# Side-chain swaps in a minibinder against Ribonuclease VapC

The target is Ribonuclease VapC from the Patescibacteria group.

Target sequence: MNGEGKRNAEVMIVDTDVLVQILRGRNETKSFLQSLNEDIKVSRLTVLEIIKGVRSKTELHKVKKQLNSLAGEVVEIDEEISFLASEIFERFYHSYGIGIIDSFIAATALLTDERLVTLNRKHFQFINGLTLVVPKS

Starting minibinder: SVEAPARRIVDLFRDTFDEASLDRFFDLARRDLERIASGSATRRTDESANVLRLSAQLAGPEIARRYEEIRAEVERAR

Predicted structure:
């Protein structure tokens, strides 16, 4: 996707756990995302989490090609995301145990006004401004 | 549109920013405005900056006034 941004409601941030399912060959999850007919974005942190789980450079090249074909854009961490993620973490860590990476993913979705697709609704559901989509398996 | 995400951010935090958070917010706002004025901002940076800018305007008159002072300073320096 060219990242044009028209119809922002038609773009979504996809969380790490969802991408892992797709990379492991869960066709139902991939079909679900495709059926939404929306541009897919992923955080740079999600890319790094996936790379952390890869065991060889051969597999890394394969995974990077898969991610490039699946995601239309990788969203970099900028100062705005860093600022908002920090505020989210401070507000929710002691009350709900939000993780550092989840705080950044939530900040990314909030600043881009995009739905967050995740298998872990409980990790994000206490953030009232965040719209969550949970794929059906 | 940046109005919906800006309103959600204001609602989420509802007067919970302390002065240190506000200082960081306004430092960020100045850098964003300078990037835009110099032509170095990317499209993504513009969108995020617009969300935060509108959040400042929706957060109340004092925060909005402080934001507008920064904007005027950056404009004068062009």
């Amino acid at each position: 996707m060219n990242g044009e941004g028209k119809r922002n409601a038609e773009v979504m941030i996809v969380d790490t756990d969802v991408l892992v399912q797709i990379l492991r060959g869960r066709n139902e999850t991939k079909s679900f995302l495709q059926s939404l007919n929306e541009d897919i974005k992923v955080s740079r942190l999600t890319v790094l989490e996936i790379i952390k789980g890869v065991r060889s450079k051969t597999e890394l090249h394969k995974v990077k090609k898969q991610l490039n074909s699946l995601a239309g854009e990788v969203v970099e961490i900028d100062e705005e995301i860093s600022f908002l993620a920090s505020e989210i973490f401070e507000r929710f860590y002691h009350s709900y145990g939000i993780g550092i990476i989840d705080s950044f993913i939530a900040a990314t979705a909030l600043l881009t006004d995009e739905r967050l697709v995740t298998l872990n609704r409980k990790h994000f559901q206490f953030i009232n401004g965040l719209t969550l989509v949970v794929p059906k398996s | 549109s940046v109005e919906a995400p800006a309103r959600r951010i204001v609602d989420l935090f509802r007067d919970t920013f302390d002065e240190a958070s506000l200082d960081r917010f306004f430092d960020l706002a100045r850098r964003d405005l300078e990037r835009i004025a110099s032509g170095s901002a990317t499209r993504r940076t513009d969108e995020s900056a617009n969300v935060l800018r509108l959040s400042a305007q929706l957060a109340g008159p004092e925060i909005a006034r402080r934001y507008e002072e920064i904007r005027a300073e950056v404009e004068r320096a062009r």

All structures and binding outcomes described here are computed predictions, not measurements.

## Design 1: Ala56→Leu

With Ala56→Leu in the binder's fourth helix, the design ranks higher than the start and becomes the running best. Neither side chain makes lasting contact with the target, and elsewhere binder Phe17 loses its packing against target Phe83, so the contacts do not explain the gain. The larger leucine may improve packing within the binder itself.

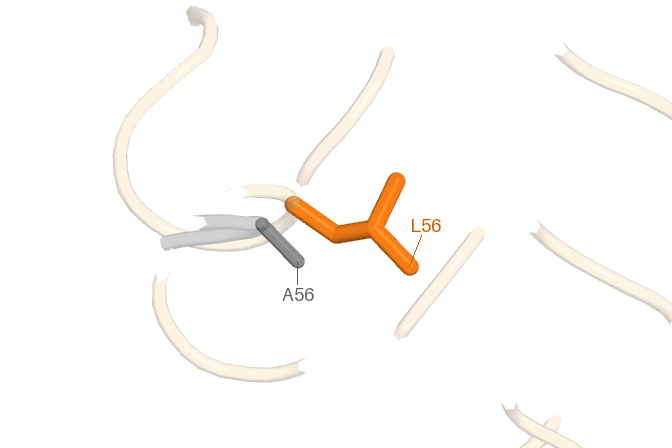
Ala56→Leu, with the old side chain in gray and the new in orange; target residues, blue in close-ups, are too distant to appear here. In every panel, a dashed line is a polar contact in that particular model; only those that persist from model to model count as bonds in the text.

## Design 2: Arg14→Pro

Arg14→Pro, in the binder's first helix, gives a much poorer predicted binder and is dropped. The arginine has no regular partner on the target, yet the proline variant cannot be placed reliably. Proline lacks the backbone hydrogen that helical hydrogen bonding requires, so it probably distorts a helix that carries several interface residues.

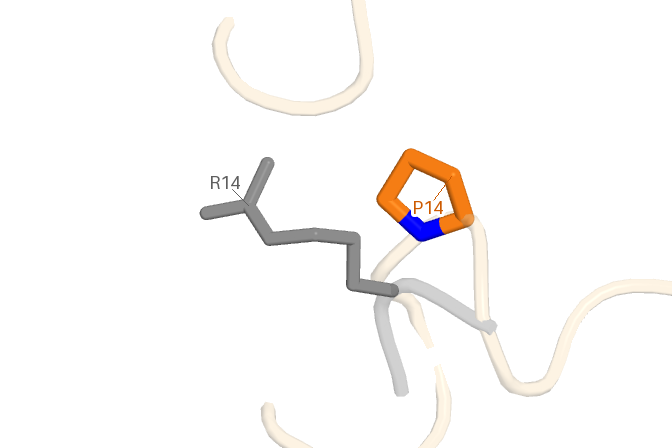
Arg14→Pro overlaid on the earlier pose, with no target residue near enough to draw.

## Design 3: Glu47→Leu

Predicted affinity is far lower after Glu47→Leu in the binder's fourth helix, so glutamate stays. It makes no steady contact with the target, and the variant has no dependable bound structure, which leaves the cause unclear. Trading a charge for a hydrophobic group might disturb the binder's own fold.

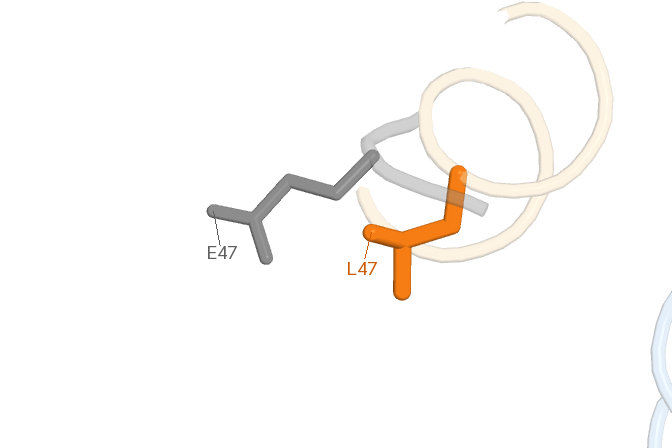
Glu47→Leu superimposed on the earlier pose, with no target residue in drawing range.

## Design 4: Leu28→His

Leu28→His, in the binder's second helix, outperforms the running best in silico and is carried forward with Leu56. Leucine rests against target Glu79, Glu80 and Phe83. Histidine preserves that packing and adds a hydrogen bond to Glu80. A ring that can both pack and donate a hydrogen bond seems well suited to this partly aromatic, partly acidic patch.

The surroundings adjust too. Among other changes, binder Phe25 comes to lie against target Glu87, while binder Ser21 loses its hydrogen bond to that glutamate.

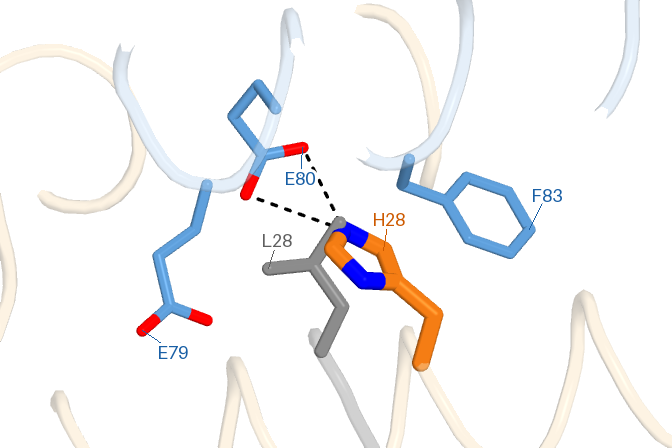
Leu28→His beside target Glu79, Glu80 and Phe83.

## Design 5: Arg44→Ile

The design with Arg44→Ile in its third helix is expected to be a much weaker binder and is set aside. The arginine lies against target Asp78, Glu80 and Ile81 and forms a salt bridge, a close pairing of opposite charges, with Asp78. With isoleucine, no trustworthy binding arrangement emerges. The likely problem is that it has neither the reach nor the charge to engage this acidic region.

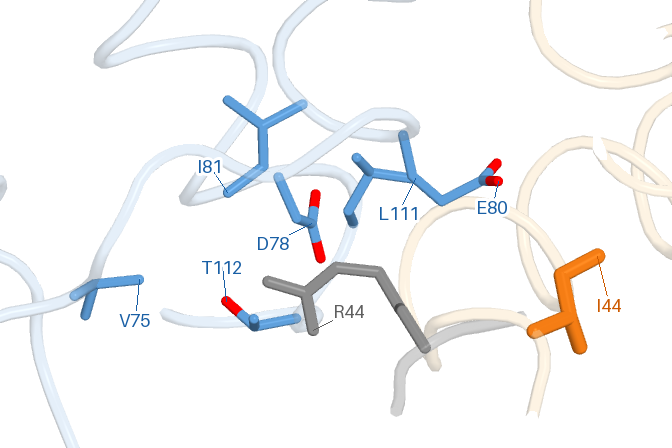
Arg44→Ile overlaid on the earlier pose, among target residues including Asp78, Glu80 and Ile81.

## Design 6: Arg24→Val

Arg24→Val, in the binder's second helix, ranks lower and is not kept. Arginine packs against target Phe83 while its charged tip pairs with target Glu87 and Glu90. Valine retains only the Phe83 contact. Binder Ser48 and Ala49 pick up packing against target Glu80, but this apparently cannot replace the salt bridges.

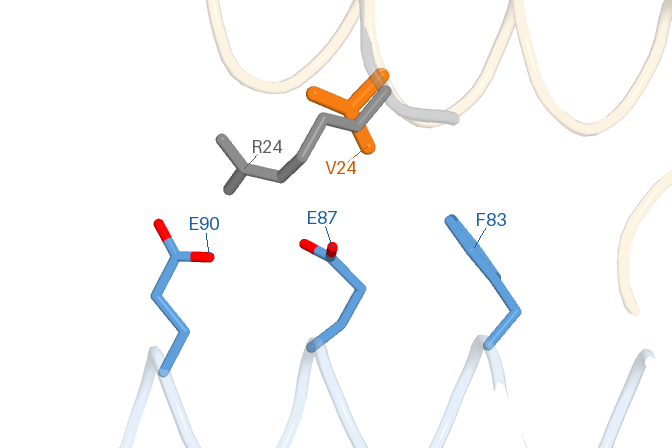
Arg24→Val with target Phe83, Glu87 and Glu90.

## Design 7: Arg24→Phe

At the same binder position, Arg24→Phe underperforms in silico by a wide margin, and arginine remains. The ring lies against target Phe83 and Glu87 but cannot reproduce the salt bridges to Glu87 and Glu90. A new hydrogen bond from binder Thr16 to target Arg91 does not rescue the design. Valine also lacks the charge, so the greater setback here may reflect the added cost of a bulky nonpolar ring beside a carboxylate.

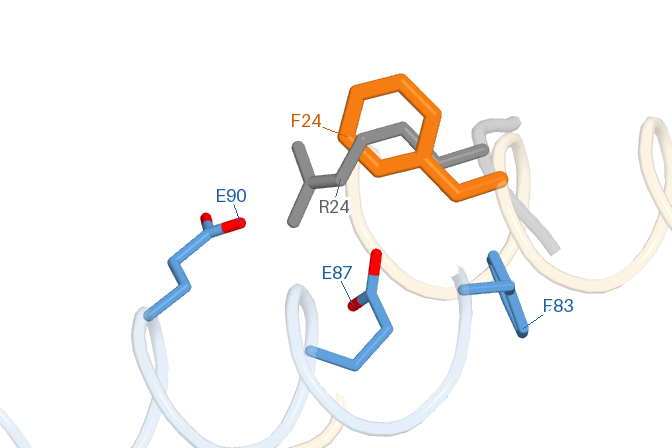
Arg24→Phe next to target Phe83, Glu87 and Glu90.

## Design 8: Phe13→Lys

Phe13→Lys in the binder's first helix sends predicted affinity far lower, and the swap is discarded. Phenylalanine sits against target Leu84, Glu87, Ile88 and Arg91, whereas the lysine variant's position on the target is uncertain. Although Glu87 offers an opposite charge, lysine would also have to sit near nonpolar Leu84 and Ile88 and positive Arg91, probably an unfavorable setting overall.

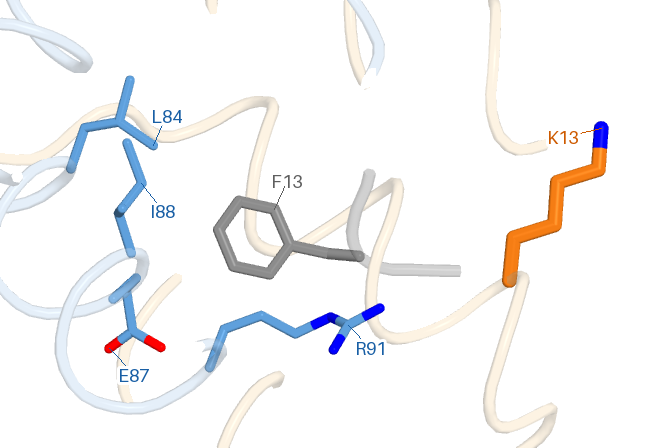
Phe13→Lys laid onto the earlier pose, with target Leu84, Glu87, Ile88 and Arg91.

## Design 9: Arg24→Asn

Arg24→Asn makes a poorer predicted binder, leaving the running best unchanged. Asparagine still touches target Phe83 and hydrogen-bonds to Glu87, but the salt bridges are gone, as is the backbone hydrogen bond between binder Leu12 and target Arg91. Small nonpolar, aromatic and neutral polar replacements all fall short, suggesting that binder position 24 benefits from arginine's combination of length and positive charge.

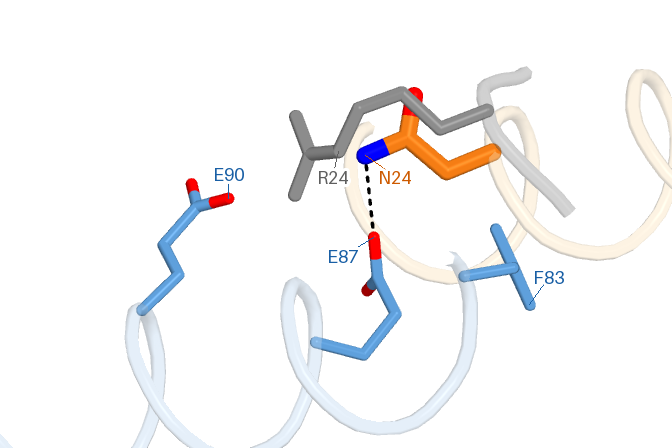
Arg24→Asn alongside target Phe83, Glu87 and Glu90.

## Design 10: Phe13→Leu

With Phe13→Leu, the design is expected to be a stronger binder, and Leu13 joins His28 and Leu56 in the running best. Leucine gives up the ring's packing against target Leu84, Glu87, Ile88 and Arg91 and has no lasting target contact of its own.

Instead, the binder shifts. Its Pro5 and Ile9 gain packing against target Leu111, and its Arg8 gains a hydrogen bond to target Thr131, while its Leu12 lets go of target Arg91, Phe92 and Ile127. The benefit plausibly comes from this new seating, which a smaller nonpolar residue may allow and a charged lysine may not. A swap's effects can lie well beyond the side chain changed.

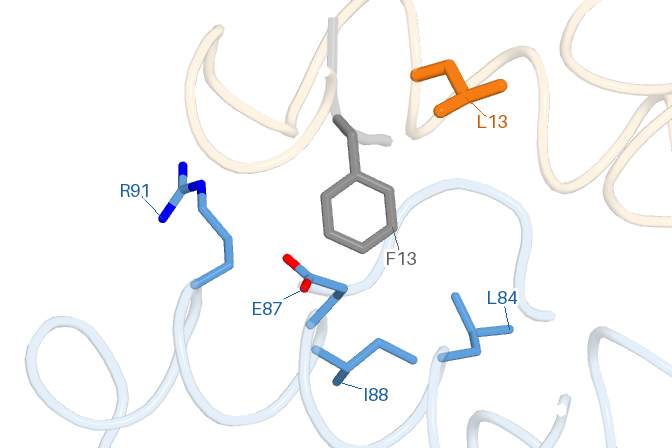
Phe13→Leu with target Leu84, Glu87, Ile88 and Arg91.

## Design 11: Leu12→Ile

Leu12→Ile in the binder's first helix ranks far lower and is rejected. Leucine lies against target Asn128, whereas isoleucine meets target Leu110. Binder Asp15 gains a hydrogen bond to Asn128, but binder Ile9 and Phe17 lose their packing with target Leu111 and Leu84, respectively. Isoleucine branches closer to the backbone, and that difference in shape may be enough to unsettle these hydrophobic contacts.

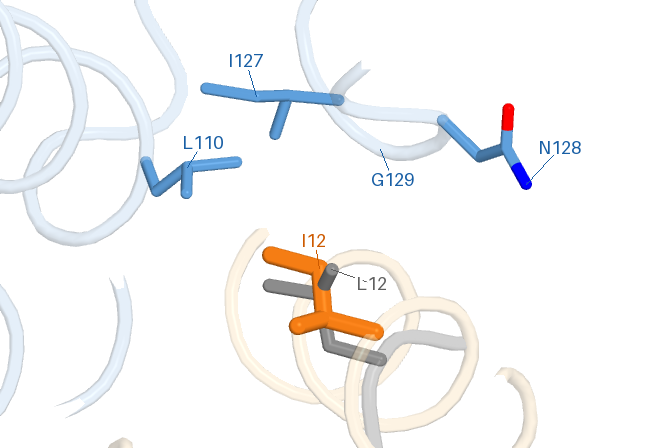
Leu12→Ile near target Leu110, Ile127, Asn128 and Gly129.

## Design 12: Thr45→Ser

Predicted affinity is essentially unchanged by Thr45→Ser in the binder's third helix, and the running best keeps threonine. Threonine has no consistent target contact, and serine only grazes target Glu80. Binder His28 stops packing against target Glu79, with no evident net cost.

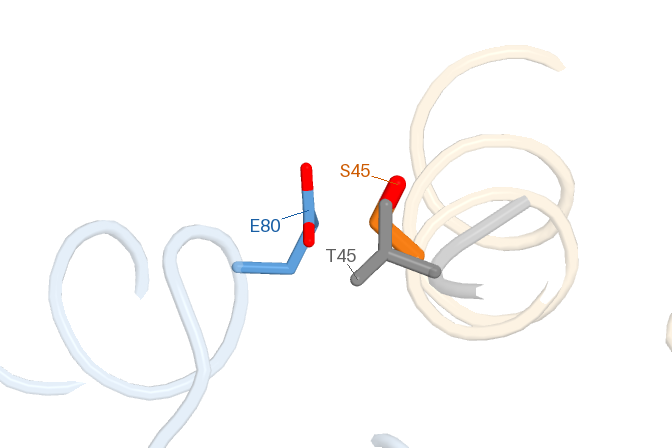
Thr45→Ser beside target Glu80.

## Design 13: His28→Leu

His28→Leu restores the binder's original residue and gives a much poorer predicted binder, so histidine stays. Leucine packs against target Glu79, Glu80 and Phe83 but cannot supply the hydrogen bond to Glu80. The binder also moves, regaining Leu12's backbone hydrogen bond to target Arg91 while losing Pro5's contact with target Leu111 and Arg8's with target Thr131. Histidine may therefore help hold the seating that arrived with Leu13.

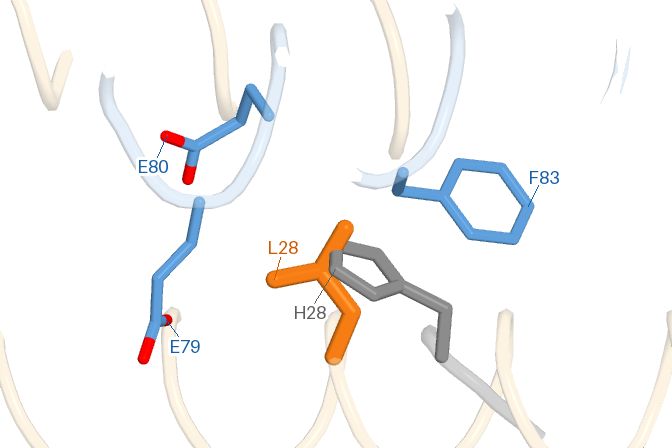
His28→Leu with target Glu79, Glu80 and Phe83.

## Design 14: Arg65→Glu

Arg65→Glu, in the binder's fifth helix, ranks about level with the running best and is not adopted. Neither residue engages the target in a sustained way, which probably explains why even a charge reversal is tolerated.

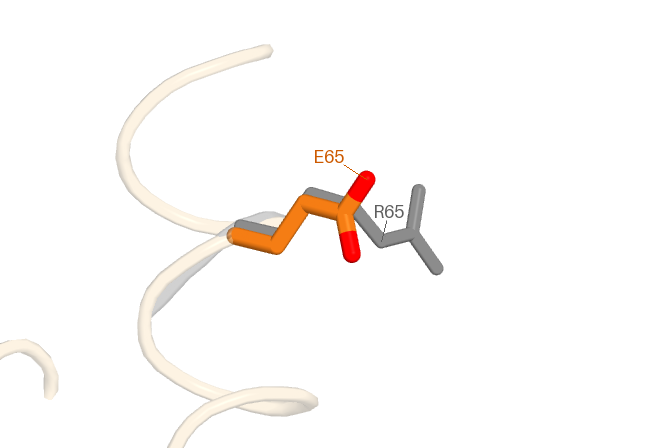
Arg65→Glu, with no target residue close enough to show.

## Design 15: His28→Gln

The binder carrying His28→Gln underperforms heavily in silico and is dropped. Glutamine maintains the packing against target Phe83, but hydrogen-bonds to target Glu79 instead of Glu80. Binder Asp32 ends up near the like charge of Glu79, and binder Pro5 and Phe17 lose contact with target Leu111 and Leu84, respectively. Taken with the leucine results, this suggests that neither packing nor polarity alone is enough: histidine's shape and its bond to Glu80 seem to matter.

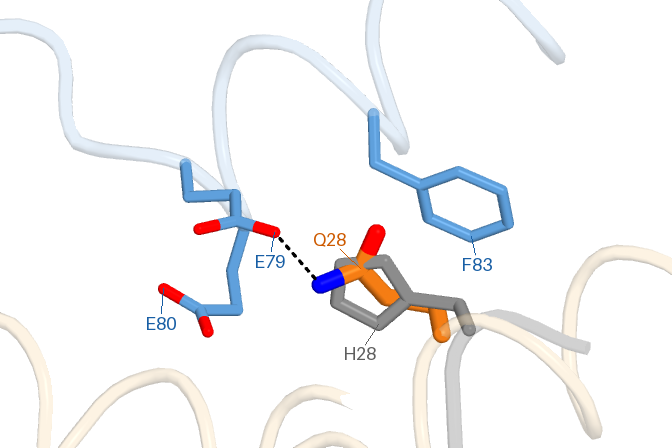
His28→Gln next to target Glu79, Glu80 and Phe83.

## Design 16: Arg8→Glu

Arg8→Glu in the first helix is expected to make a far weaker binder, so arginine is retained. It forms a salt bridge with target Asp113 and hydrogen-bonds to target Thr131 and the backbone of Gly129. The glutamate variant yields no convincing complex. Its side chain would probably repel Asp113, and it cannot donate hydrogen bonds as arginine does.

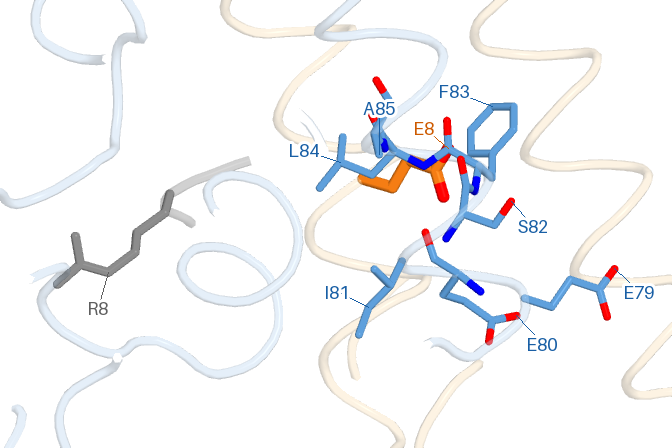
Arg8→Glu superimposed on the earlier pose, with target residues Glu79 through Ala85 drawn.

## Design 17: Ser21→Phe

Predicted affinity is lower with Ser21→Phe in the binder's second helix, and serine stays. In the running best, serine hydrogen-bonds to target Glu87, whereas phenylalanine merely leans against it. Binder Pro5 and Ile9 also come away from target Leu111. The ring may both remove a useful polar contact and nudge the binder out of position.

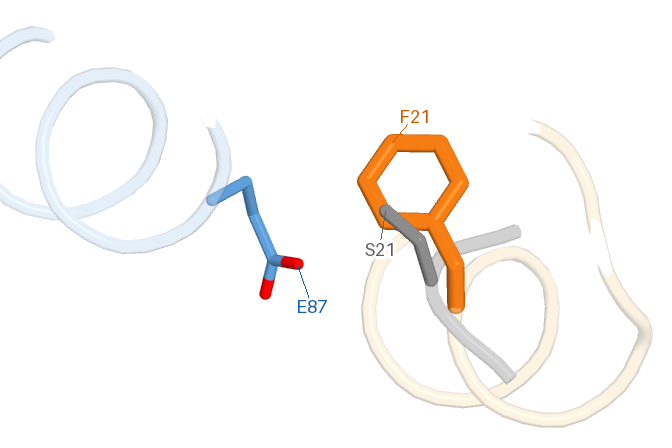
Ser21→Phe beside target Glu87.

## Design 18: Ser38→Asn

Ser38→Asn, in the binder's second helix, ranks higher and becomes the running best. Neither side chain holds a steady contact with the target, so the interface offers no direct explanation. An effect on the binder's local conformation is possible.

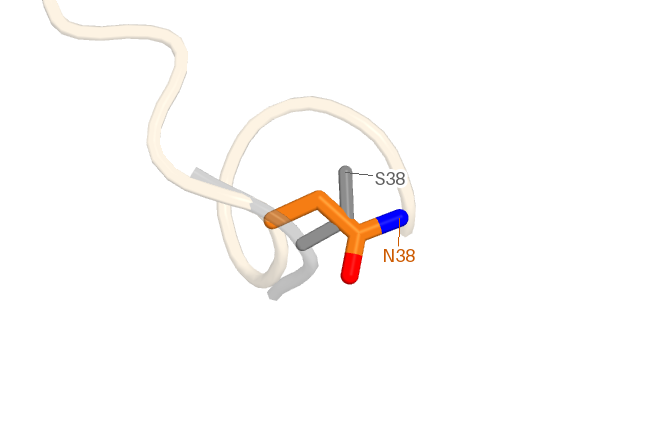
Ser38→Asn, with no target residue near enough to appear.

## What the predictions favor

The best design overall combines Phe13→Leu + Leu28→His + Ser38→Asn + Ala56→Leu. It ranks far higher than the start, and its interface is modelled with confidence.

Final sequence: SVEAPARRIVDLLRDTFDEASLDRFFDHARRDLERIANGSATRRTDESANVLRLSLQLAGPEIARRYEEIRAEVERAR

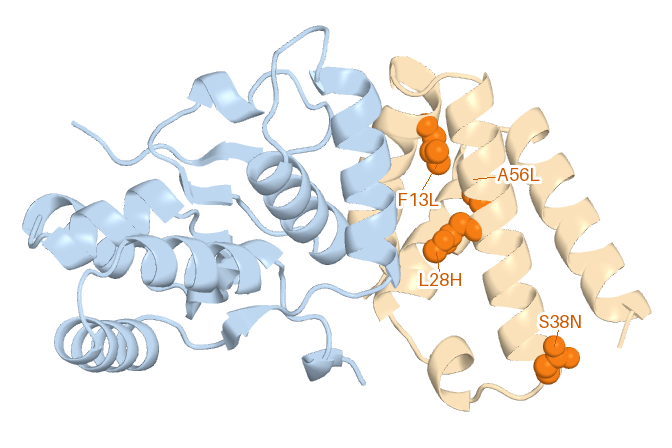
The whole final complex, with the target pale blue, the binder pale orange and side chains that differ from the start as orange spheres.

The predictions favor a binder that meets this target's acidic surface with positive charges and well-placed hydrogen-bond donors. That means arginine at binder position 8 for target Asp113, Gly129 and Thr131, and at 24 for target Glu87 and Glu90. Position 28 favors histidine, bonding to target Glu80 while resting on Phe83, and position 21 favors small, polar serine for target Glu87. Binder Arg35 and Arg43 add salt bridges around target Glu79 and Glu80, though neither is tested by a swap.

Nonpolar packing complements these polar contacts. Binder Pro5, Ile9, Val51 and Leu52 gather around target Leu111, binder Phe17 covers target Leu84 and Ile88, and binder Phe25 meets target Phe83. Shape appears to count, with leucine preferred over isoleucine at binder position 12 and over phenylalanine at 13.

The predictions argue against removing the binder's positive charge at 8, 24 or 44, placing an aromatic ring at 21 or 24, or introducing lysine at 13. Positions without steady target contacts also need care: proline at 14 and leucine at 47 are strongly disfavored, while asparagine at 38 and leucine at 56 raise predicted affinity.